# Editing a minibinder against a DUF1439 protein

The starting design is a 64-residue minibinder that lays two helices against a DUF1439 domain-containing protein from Comamonadaceae. All structures and binding effects here are computed; none is measured.

Target sequence: MNGTRRQWWRLAAAGGLLLAGCAALPPGPRTVDIPEARLARMLATRFPLDHRVMALLDVSLTQPRLRLLPQDNRIQTELRYALGMLGAGTRRVEGEMVLSYGLRYEPSDRSVRLKDVRVERFDVPGAPERADRMSRLGSAVTEALVRDAVIHHFKPEELQAGQGWVYEPGEPEIVPGGLRVTLTPVRP

Starting binder: SIEELKKEYKKAFKRVLKLIAKFFKALRKHGGDEDNPEVKKLRKKLKKAIEYYFDSGDELEAAQ

Predicted starting complex, target first:
């Protein structure tokens, strides 16, 4: 079980496509656009994200701000983090970090997930060598924690296209101004 | 030597990375059950590896 047990990032079921089938003609492809402002609002409702990694590390991620990178087909998300360390009694660091990632569609459970998560920046105050060690550790843990996280599940009824057809979502595309998903009609 | 300390420091971090991957893989395998014996064993190893990583860094810094 990956990060889905902790469910730190889910888009609301914002794209409920309730499609009633009609007529004899097969449905055509459809495009669903999610504007950036709506995506940011949906993202904000998933926070704070608090994970207790085995009393070994406490990870708290809050205050997401996203930035679309259409040229790379990626999203950057700036976050505030709090990272609590082992037995330090109060050894906590707080700061800002930047994630980048793509999105992918997983047909087996009709989910949209993070893809290729990278920590681009992990700001740690303090002495340079100690800050570097903490930054490396925090980056590695965060990438592992959020790898392949689910951000949305399509319900089966949201993908009905009528007359025995269903929509299969394509890979989400980051475009200027938002997120674009193409729905292609297929036979089950 | 400083070269040996640098090598050990890099090795220490590589072990932390390896154990992070193993730990989360085991956690996913067992449905998020933090009390599972395999998960608990990997957590203990990961804790020690992190401590060693920080100690190795301190040792290298002191030798500069």
């Amino acid at each position: 079980m990956n990060g889905t047990r902790r469910q730190w990032w889910r888009l609301a079921a914002a794209g409920g496509l309730l499609l009633a089938g009609c007529a004899a003609l097969p449905p055509g492809p459809r495009t669903v656009d999610i504007p950036e402002a709506r995506l940011a609002r949906m993202l904000a409702t998933r926070f704070p994200l608090d994970h207790r990694v085995m009393a070994l590390l406490d990870v708290s991620l809050t205050q997401p701000r996203l930035r679309l990178l259409p040229q790379d087909n990626r999203i950057q998300t700036e976050l505030r983090y709090a990272l609590g360390m082992l037995g330090a009694g109060t050894r906590r660091v707080e700061g800002e970090m930047v994630l980048s990632y793509g999105l992918r569609y997983e047909p087996s459970d009709r989910s949209v997930r993070l893809k290729d998560v990278r920590v681009e920046r992990f700001d740690v105050p303090g002495a340079p060598e100690r800050a570097d060690r903490m930054s490396r550790l925090g980056s590695a843990v965060t990438e592992a924690l959020v790898r392949d996280a689910v951000i949305h599940h399509f319900k089966p009824e949201e993908l009905q296209a009528g007359q025995g057809w269903v929509y299969e979502p394509g890979e989400p595309e980051i475009v200027p101004g938002g997120l674009r998903v193409t729905l292609t009609p297929v036979r089950p | 030597s400083i070269e040996e300390l640098k090598k050990e420091y890099k090795k220490a971090f590589k072990r932390v990375l390896k154990l992070i991957a193993k730990f989360f893989k085991a956690l996913r395998k067992h449905g998020g059950d933090e009390d599972n014996p395999e998960v608990k064993k990997l957590r203990k190893k990961l804790k020690k590896a992190i401590e060693y990583y920080f100690d190795s860094g301190d040792e290298l810094e002191a030798a500069q």

On binder helix 1, Tyr9 and Phe13 rest against target Arg133 and Arg136, while binder Ile20, Phe23 and Phe24 cover target Val53, Met54, Ala140, Ala144 and Leu145. On binder helix 2, Leu46, Ile50 and Phe54 meet target Leu56, Met85, Met134 and Leu137. Binder Asp58 forms a salt bridge with target Arg133.

## Round 1: Phe13Tyr + Leu46Ile + Ile50Arg + Asp58Pro

Problem: Should this variant bind worse than the starting design?

Solution: Yes, it is predicted to bind worse, and the start remains the running best. The binder sits differently. Arg50 hydrogen-bonds to the backbone of target Met54 but loses isoleucine's contact with target Leu137. Pro58 gives up the salt bridge and may strain its helix. No single edit can be blamed.

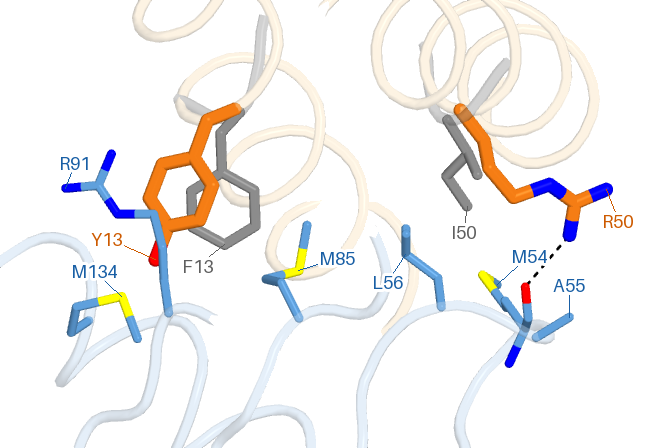
Ile50Arg and Phe13Tyr, with the old binder laid onto the new pose: old side chains gray, new ones orange, and target residues, including Met54, Leu56, Met85 and Arg91, blue. Only one of the repeated predictions is pictured each time, with dashes for its possible hydrogen bonds; a bond that most other predictions lack is treated as absent in the text.

## Round 2: Phe23Tyr

Problem: Explain what Phe23Tyr does to binding.

Solution: It enhances predicted binding and is carried forward. The ring keeps its contact with target Val53 but leaves target Met54. Tyrosine adds a hydroxyl that could suit a partly exposed site, though the contacts do not explain the gain.

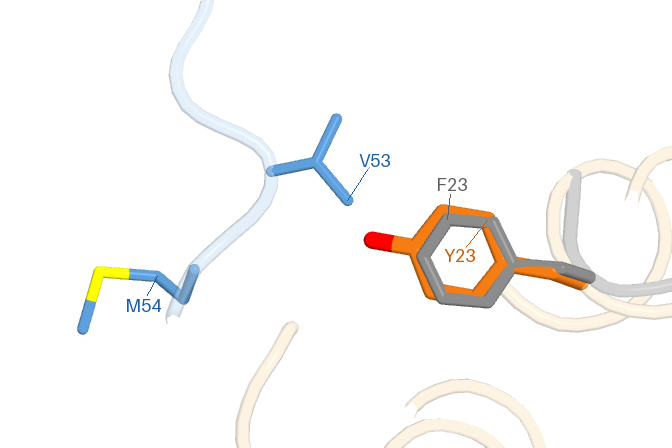
Phe23Tyr beside target Val53 and Met54.

## Round 3: Ile20Glu + Asp58Gln

Problem: Does this variant gain or lose affinity?

Solution: It loses a great deal of predicted affinity and is dropped. In an altered pose, binder position 20 moves from target Ala140 to target Leu137, putting a carboxylate against a nonpolar side chain. Neutral Gln58 loses aspartate's salt bridges to target Arg130 and Arg133. Both edits plausibly contribute.

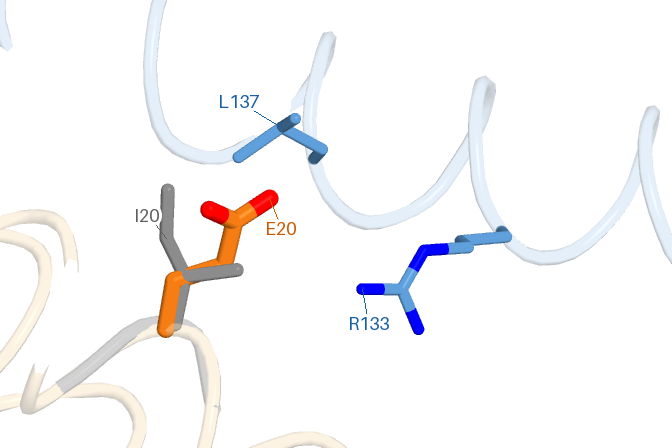
Ile20Glu near target Arg133 and Leu137, with the old binder laid onto the new pose.

## Round 4: Tyr9Phe + Phe13Trp

Problem: Before this pair goes on the order sheet, does it hurt binding?

Solution: No, it is predicted to help, and both edits join the running best. Phe9 lies against target Arg133 as tyrosine does. Trp13 keeps target Arg136 and also reaches target Leu137 and Ala140. The broader nonpolar coverage may help, but neither edit is tested alone.

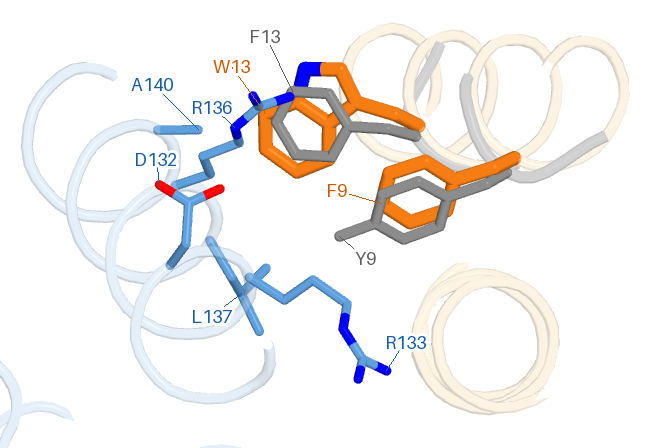
Phe13Trp and Tyr9Phe with target Arg133, Arg136, Leu137 and Ala140.

## Round 5: Tyr23Lys + Phe24Leu

Problem: Should we expect weaker binding than with the running best?

Solution: Yes, modelled binding is weaker, so the pair is set aside. Lys23 trades ring contact with target Val53 for packing and a backbone hydrogen bond at target Met54. Leu24 keeps target Ala144 but loses target His51 and Leu145. Aromatic rings probably fill this patch better.

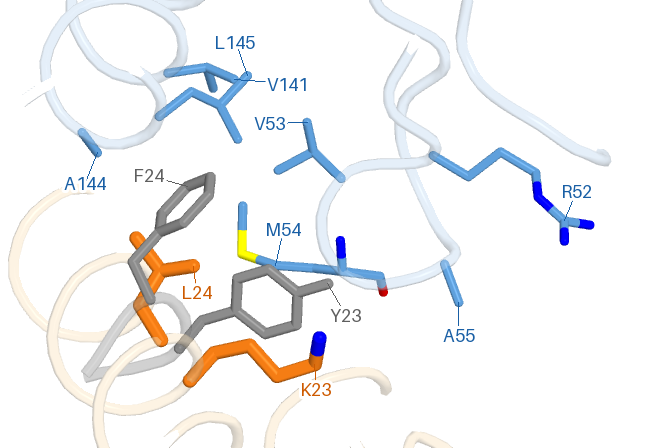
Phe24Leu and Tyr23Lys with target Val53, Met54, Ala144 and Leu145.

## Round 6: Phe9Ile + Phe24Leu + Lys47Gln + Ile50Leu

Problem: What do these edits do to binding?

Solution: They severely impair predicted binding and are discarded. Ile9 loses phenylalanine's contact with target Arg133, and Leu24 again misses target His51. Gln47 still touches target Leu56, and Leu50 target Leu137. Binder Tyr53 and Phe54 lose their hydrogen bonds to target Arg133, suggesting that the interface loosens beyond the edited sites.

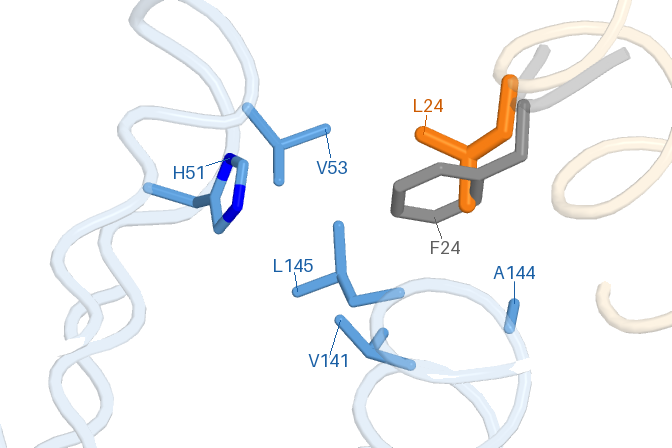
Phe24Leu among target His51, Val141, Ala144 and Leu145.

## Round 7: Tyr53Glu + Asp58Leu

Problem: Is affinity gained or lost with this pair?

Solution: Predicted affinity falls sharply, and the running best stands. Binder Tyr53 lies along target Arg133 and hydrogen-bonds to its backbone, whereas Glu53 only grazes it. Leu58 cannot form salt bridges with target Arg130 and Arg133. A nearby negative charge apparently cannot replace a well-placed ring and carboxylate.

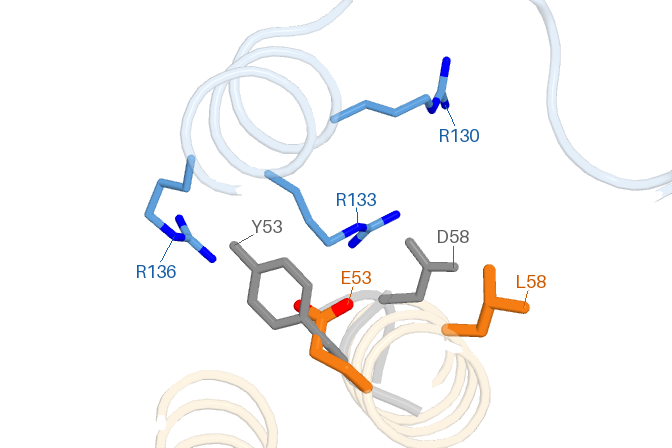
Tyr53Glu and Asp58Leu with target Arg130, Arg133 and Arg136.

## Round 8: Phe54Pro

Problem: Would ordering Phe54Pro cost us any binding?

Solution: No, it is predicted to be essentially neutral, though it is not adopted. Pro54 keeps contact with target Met134 and the backbone hydrogen bond to target Arg133, but loses target Arg130 and Leu137. The pose shifts, bringing binder Glu34 and Arg43 against target Leu56, which may offset the missing ring.

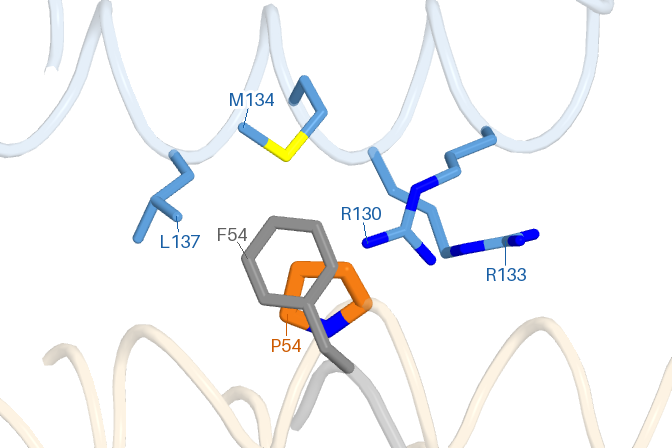
Phe54Pro with target Arg130, Arg133, Met134 and Leu137.

## Round 9: Ile50Met + Asp58Asn

Problem: Should this variant bind less well than the running best?

Solution: Yes, it is expected to bind less well and is not kept. Met50 retains target Met54 and Leu137 and adds target Leu56. Asn58 hydrogen-bonds to target Arg133 in place of the salt bridges. The lost charge may outweigh the added packing, although methionine's flexibility could also carry a cost.

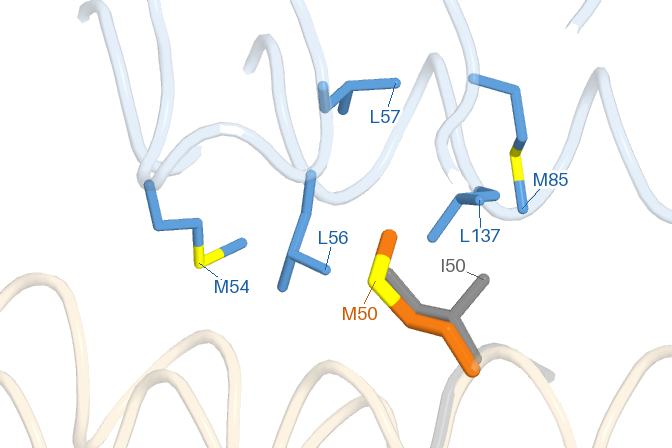
Ile50Met with target Met54, Leu56 and Leu137.

## Round 10: Phe24His + Leu46Trp

Problem: Explain how this pair affects binding.

Solution: It greatly impairs modelled binding and is dropped. The more polar His24 keeps target Ala144 but loses target His51 and Leu145. Binder position 46 moves from target Met54 to target Leu56 and Val141. Binder Tyr23 also leaves target Val53, perhaps because tryptophan crowds the patch.

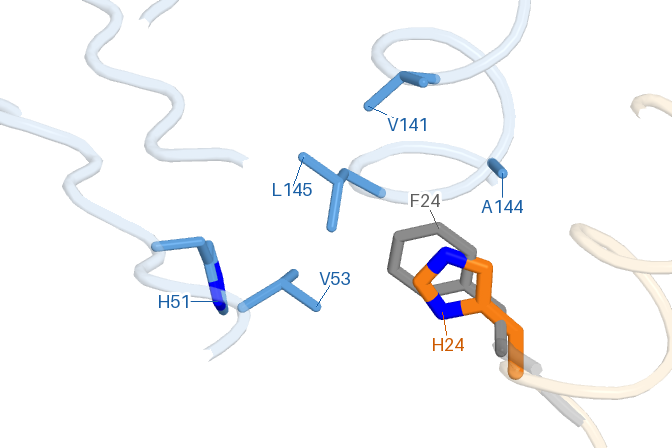
Phe24His with target His51, Val53, Ala144 and Leu145.

## Round 11: Leu46Arg + Gly57Tyr

Problem: Does affinity rise or fall with these edits?

Solution: Computed affinity falls steeply, so neither is kept. In the running best, Leu46 touches target Met54 and Gly57 just brushes target Arg133. The variant cannot be placed reliably, so its contacts explain nothing. Charge in a nonpolar patch and bulk replacing glycine are both possible causes.

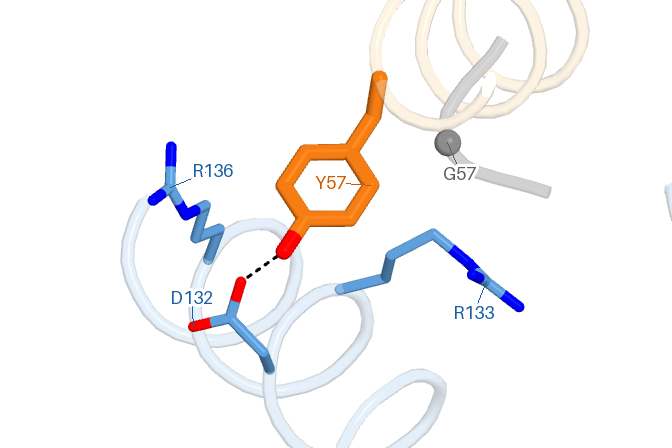
Gly57Tyr near target Asp132, Arg133 and Arg136.

## Round 12: Glu34Lys + Gly57Arg

Problem: Before we order this variant, does its binding suffer?

Solution: Yes, predicted binding suffers badly, and the running best is unchanged. Glu34, in the binder's loop, originally skims target His51 and Arg52, while binder Gly57 lies near target Arg133. Both edits add positive charge near arginines. Repulsion is plausible, but there is no dependable pose to confirm it.

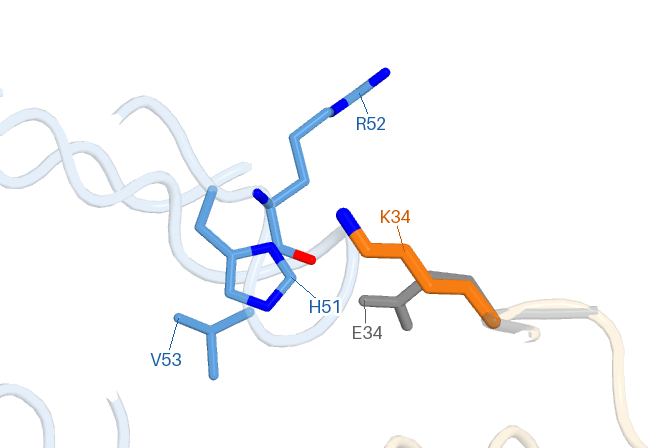
Glu34Lys near target His51, Arg52 and Val53, with the variant laid onto the earlier design's pose.

## Round 13: Trp13Gln + Lys25Asp

Problem: In choosing what to keep, should we expect this variant to bind worse?

Solution: No, it is predicted to bind better and becomes the running best. Gln13 gives up tryptophan's packing and only grazes target Arg136. Asp25 forms a salt bridge with target Arg147, where lysine has no lasting contact, and binder Arg28 gains a hydrogen bond to the backbone of target Ala144. These polar links may outweigh the lost ring, though the edits are not separated.

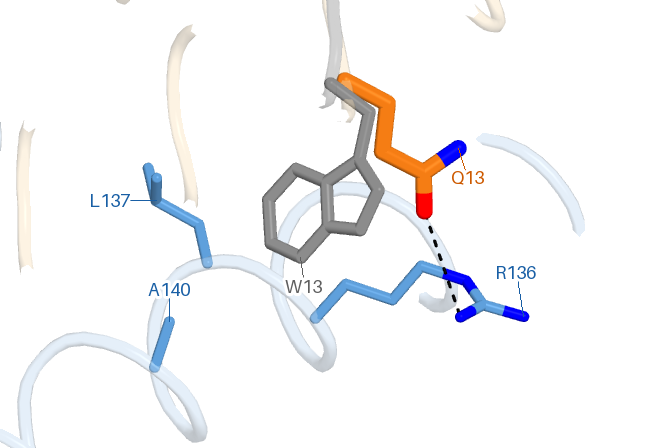
Trp13Gln with target Arg136, Leu137 and Ala140.

## Round 14: Arg28Glu + Phe54Tyr

Problem: What does this pair do to binding?

Solution: It strongly impairs predicted binding and is discarded. Glu28 cannot donate arginine's hydrogen bond to the backbone of target Ala144. Tyr54 adds a hydroxyl where phenylalanine meets the target's nonpolar Met134 and Leu137. Either could matter, but the new pose is too uncertain to tell.

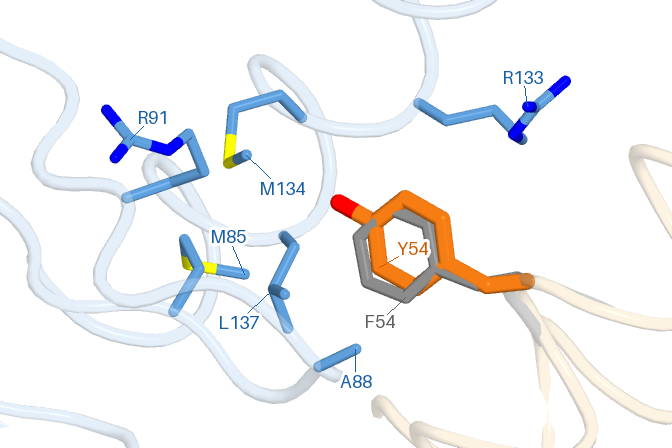
Phe54Tyr with target Met85, Arg133, Met134 and Leu137.

## Round 15: Arg28Lys + Arg43Phe + Lys47Pro + Phe54Met

Problem: Does this combination gain or lose affinity?

Solution: It loses predicted affinity and is set aside. Lys28 preserves the hydrogen bond to target Ala144, and Phe43 keeps target Val53 while adding target Met54. Pro47 still touches target Leu56, while Met54 trades target Leu137 for target Arg130 and Arg133. These contacts do not clearly explain the loss; a mid-helix proline may be costly here.

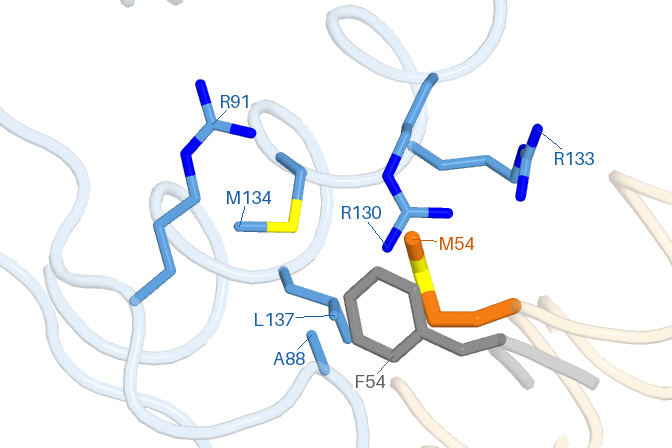
Phe54Met with target Arg130, Arg133, Met134 and Leu137.

## Round 16: Glu34Leu + Arg43Gly + Lys47Ser + Glu51Ile

Problem: Before these edits are ordered, do they hurt binding?

Solution: No, they are predicted to help, and all are carried forward. Ile51 settles against target Leu56, whereas glutamate has no stable contact, and Ser47 keeps touching that leucine. Leu34 stays peripheral, and Gly43 largely gives up target Val53. Binder Lys44 now meets target Met54, and binder Leu46 moves from target Leu56 to target Val53. Smaller, uncharged side chains may let helix 2 fit this nonpolar stretch better, but the credit belongs to the set.

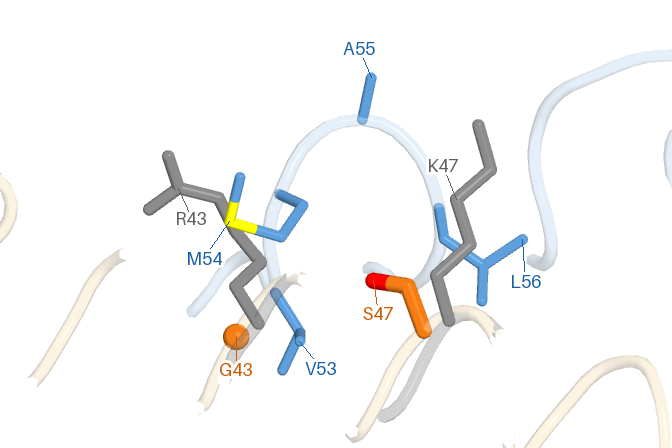
Lys47Ser and Arg43Gly with target Val53, Met54 and Leu56.

## The overall best

The round 16 design is the overall best and is predicted to bind far better than the start, with a confidently modelled interface. It carries Tyr9Phe + Phe13Gln + Phe23Tyr + Lys25Asp + Glu34Leu + Arg43Gly + Lys47Ser + Glu51Ile.

Final binder: SIEELKKEFKKAQKRVLKLIAKYFDALRKHGGDLDNPEVKKLGKKLSKAIIYYFDSGDELEAAQ

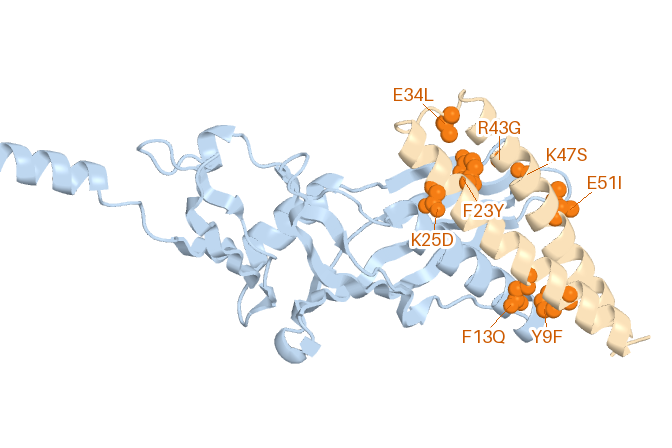
The whole final complex, with the target pale blue, the binder pale orange and side chains that differ from the start as orange spheres.

## What this target wants

The predictions favor a nonpolar center with matched charges at its ends. On binder helix 1, they favor Tyr23 against target His51 and Val53, with binder Ile20 and Phe24 covering target Ala140, Val141, Ala144 and Leu145. On binder helix 2, they favor aliphatic Leu46, Ile50 and Ile51 over target Val53, Leu56 and Leu137. Small residues fit binder positions 43 and 47, and position 13 needs no ring. Binder Phe54 packs broadly, yet proline there does about as well.

At one end, the predictions favor binder Asp58 facing target Arg130 and Arg133, with rings at binder positions 9 and 53 against the latter arginine. At the other, they favor binder Asp25 facing target Arg147, and a hydrogen-bond donor at binder position 28 for the backbone of target Ala144.

They disfavor charge at binder positions 20, 46 and 50, losing the Phe24 ring or the Asp58 charge, bulk at binder position 57, and new positive charge near the target's arginines. All these cautions come from combined edits, so each is an inference.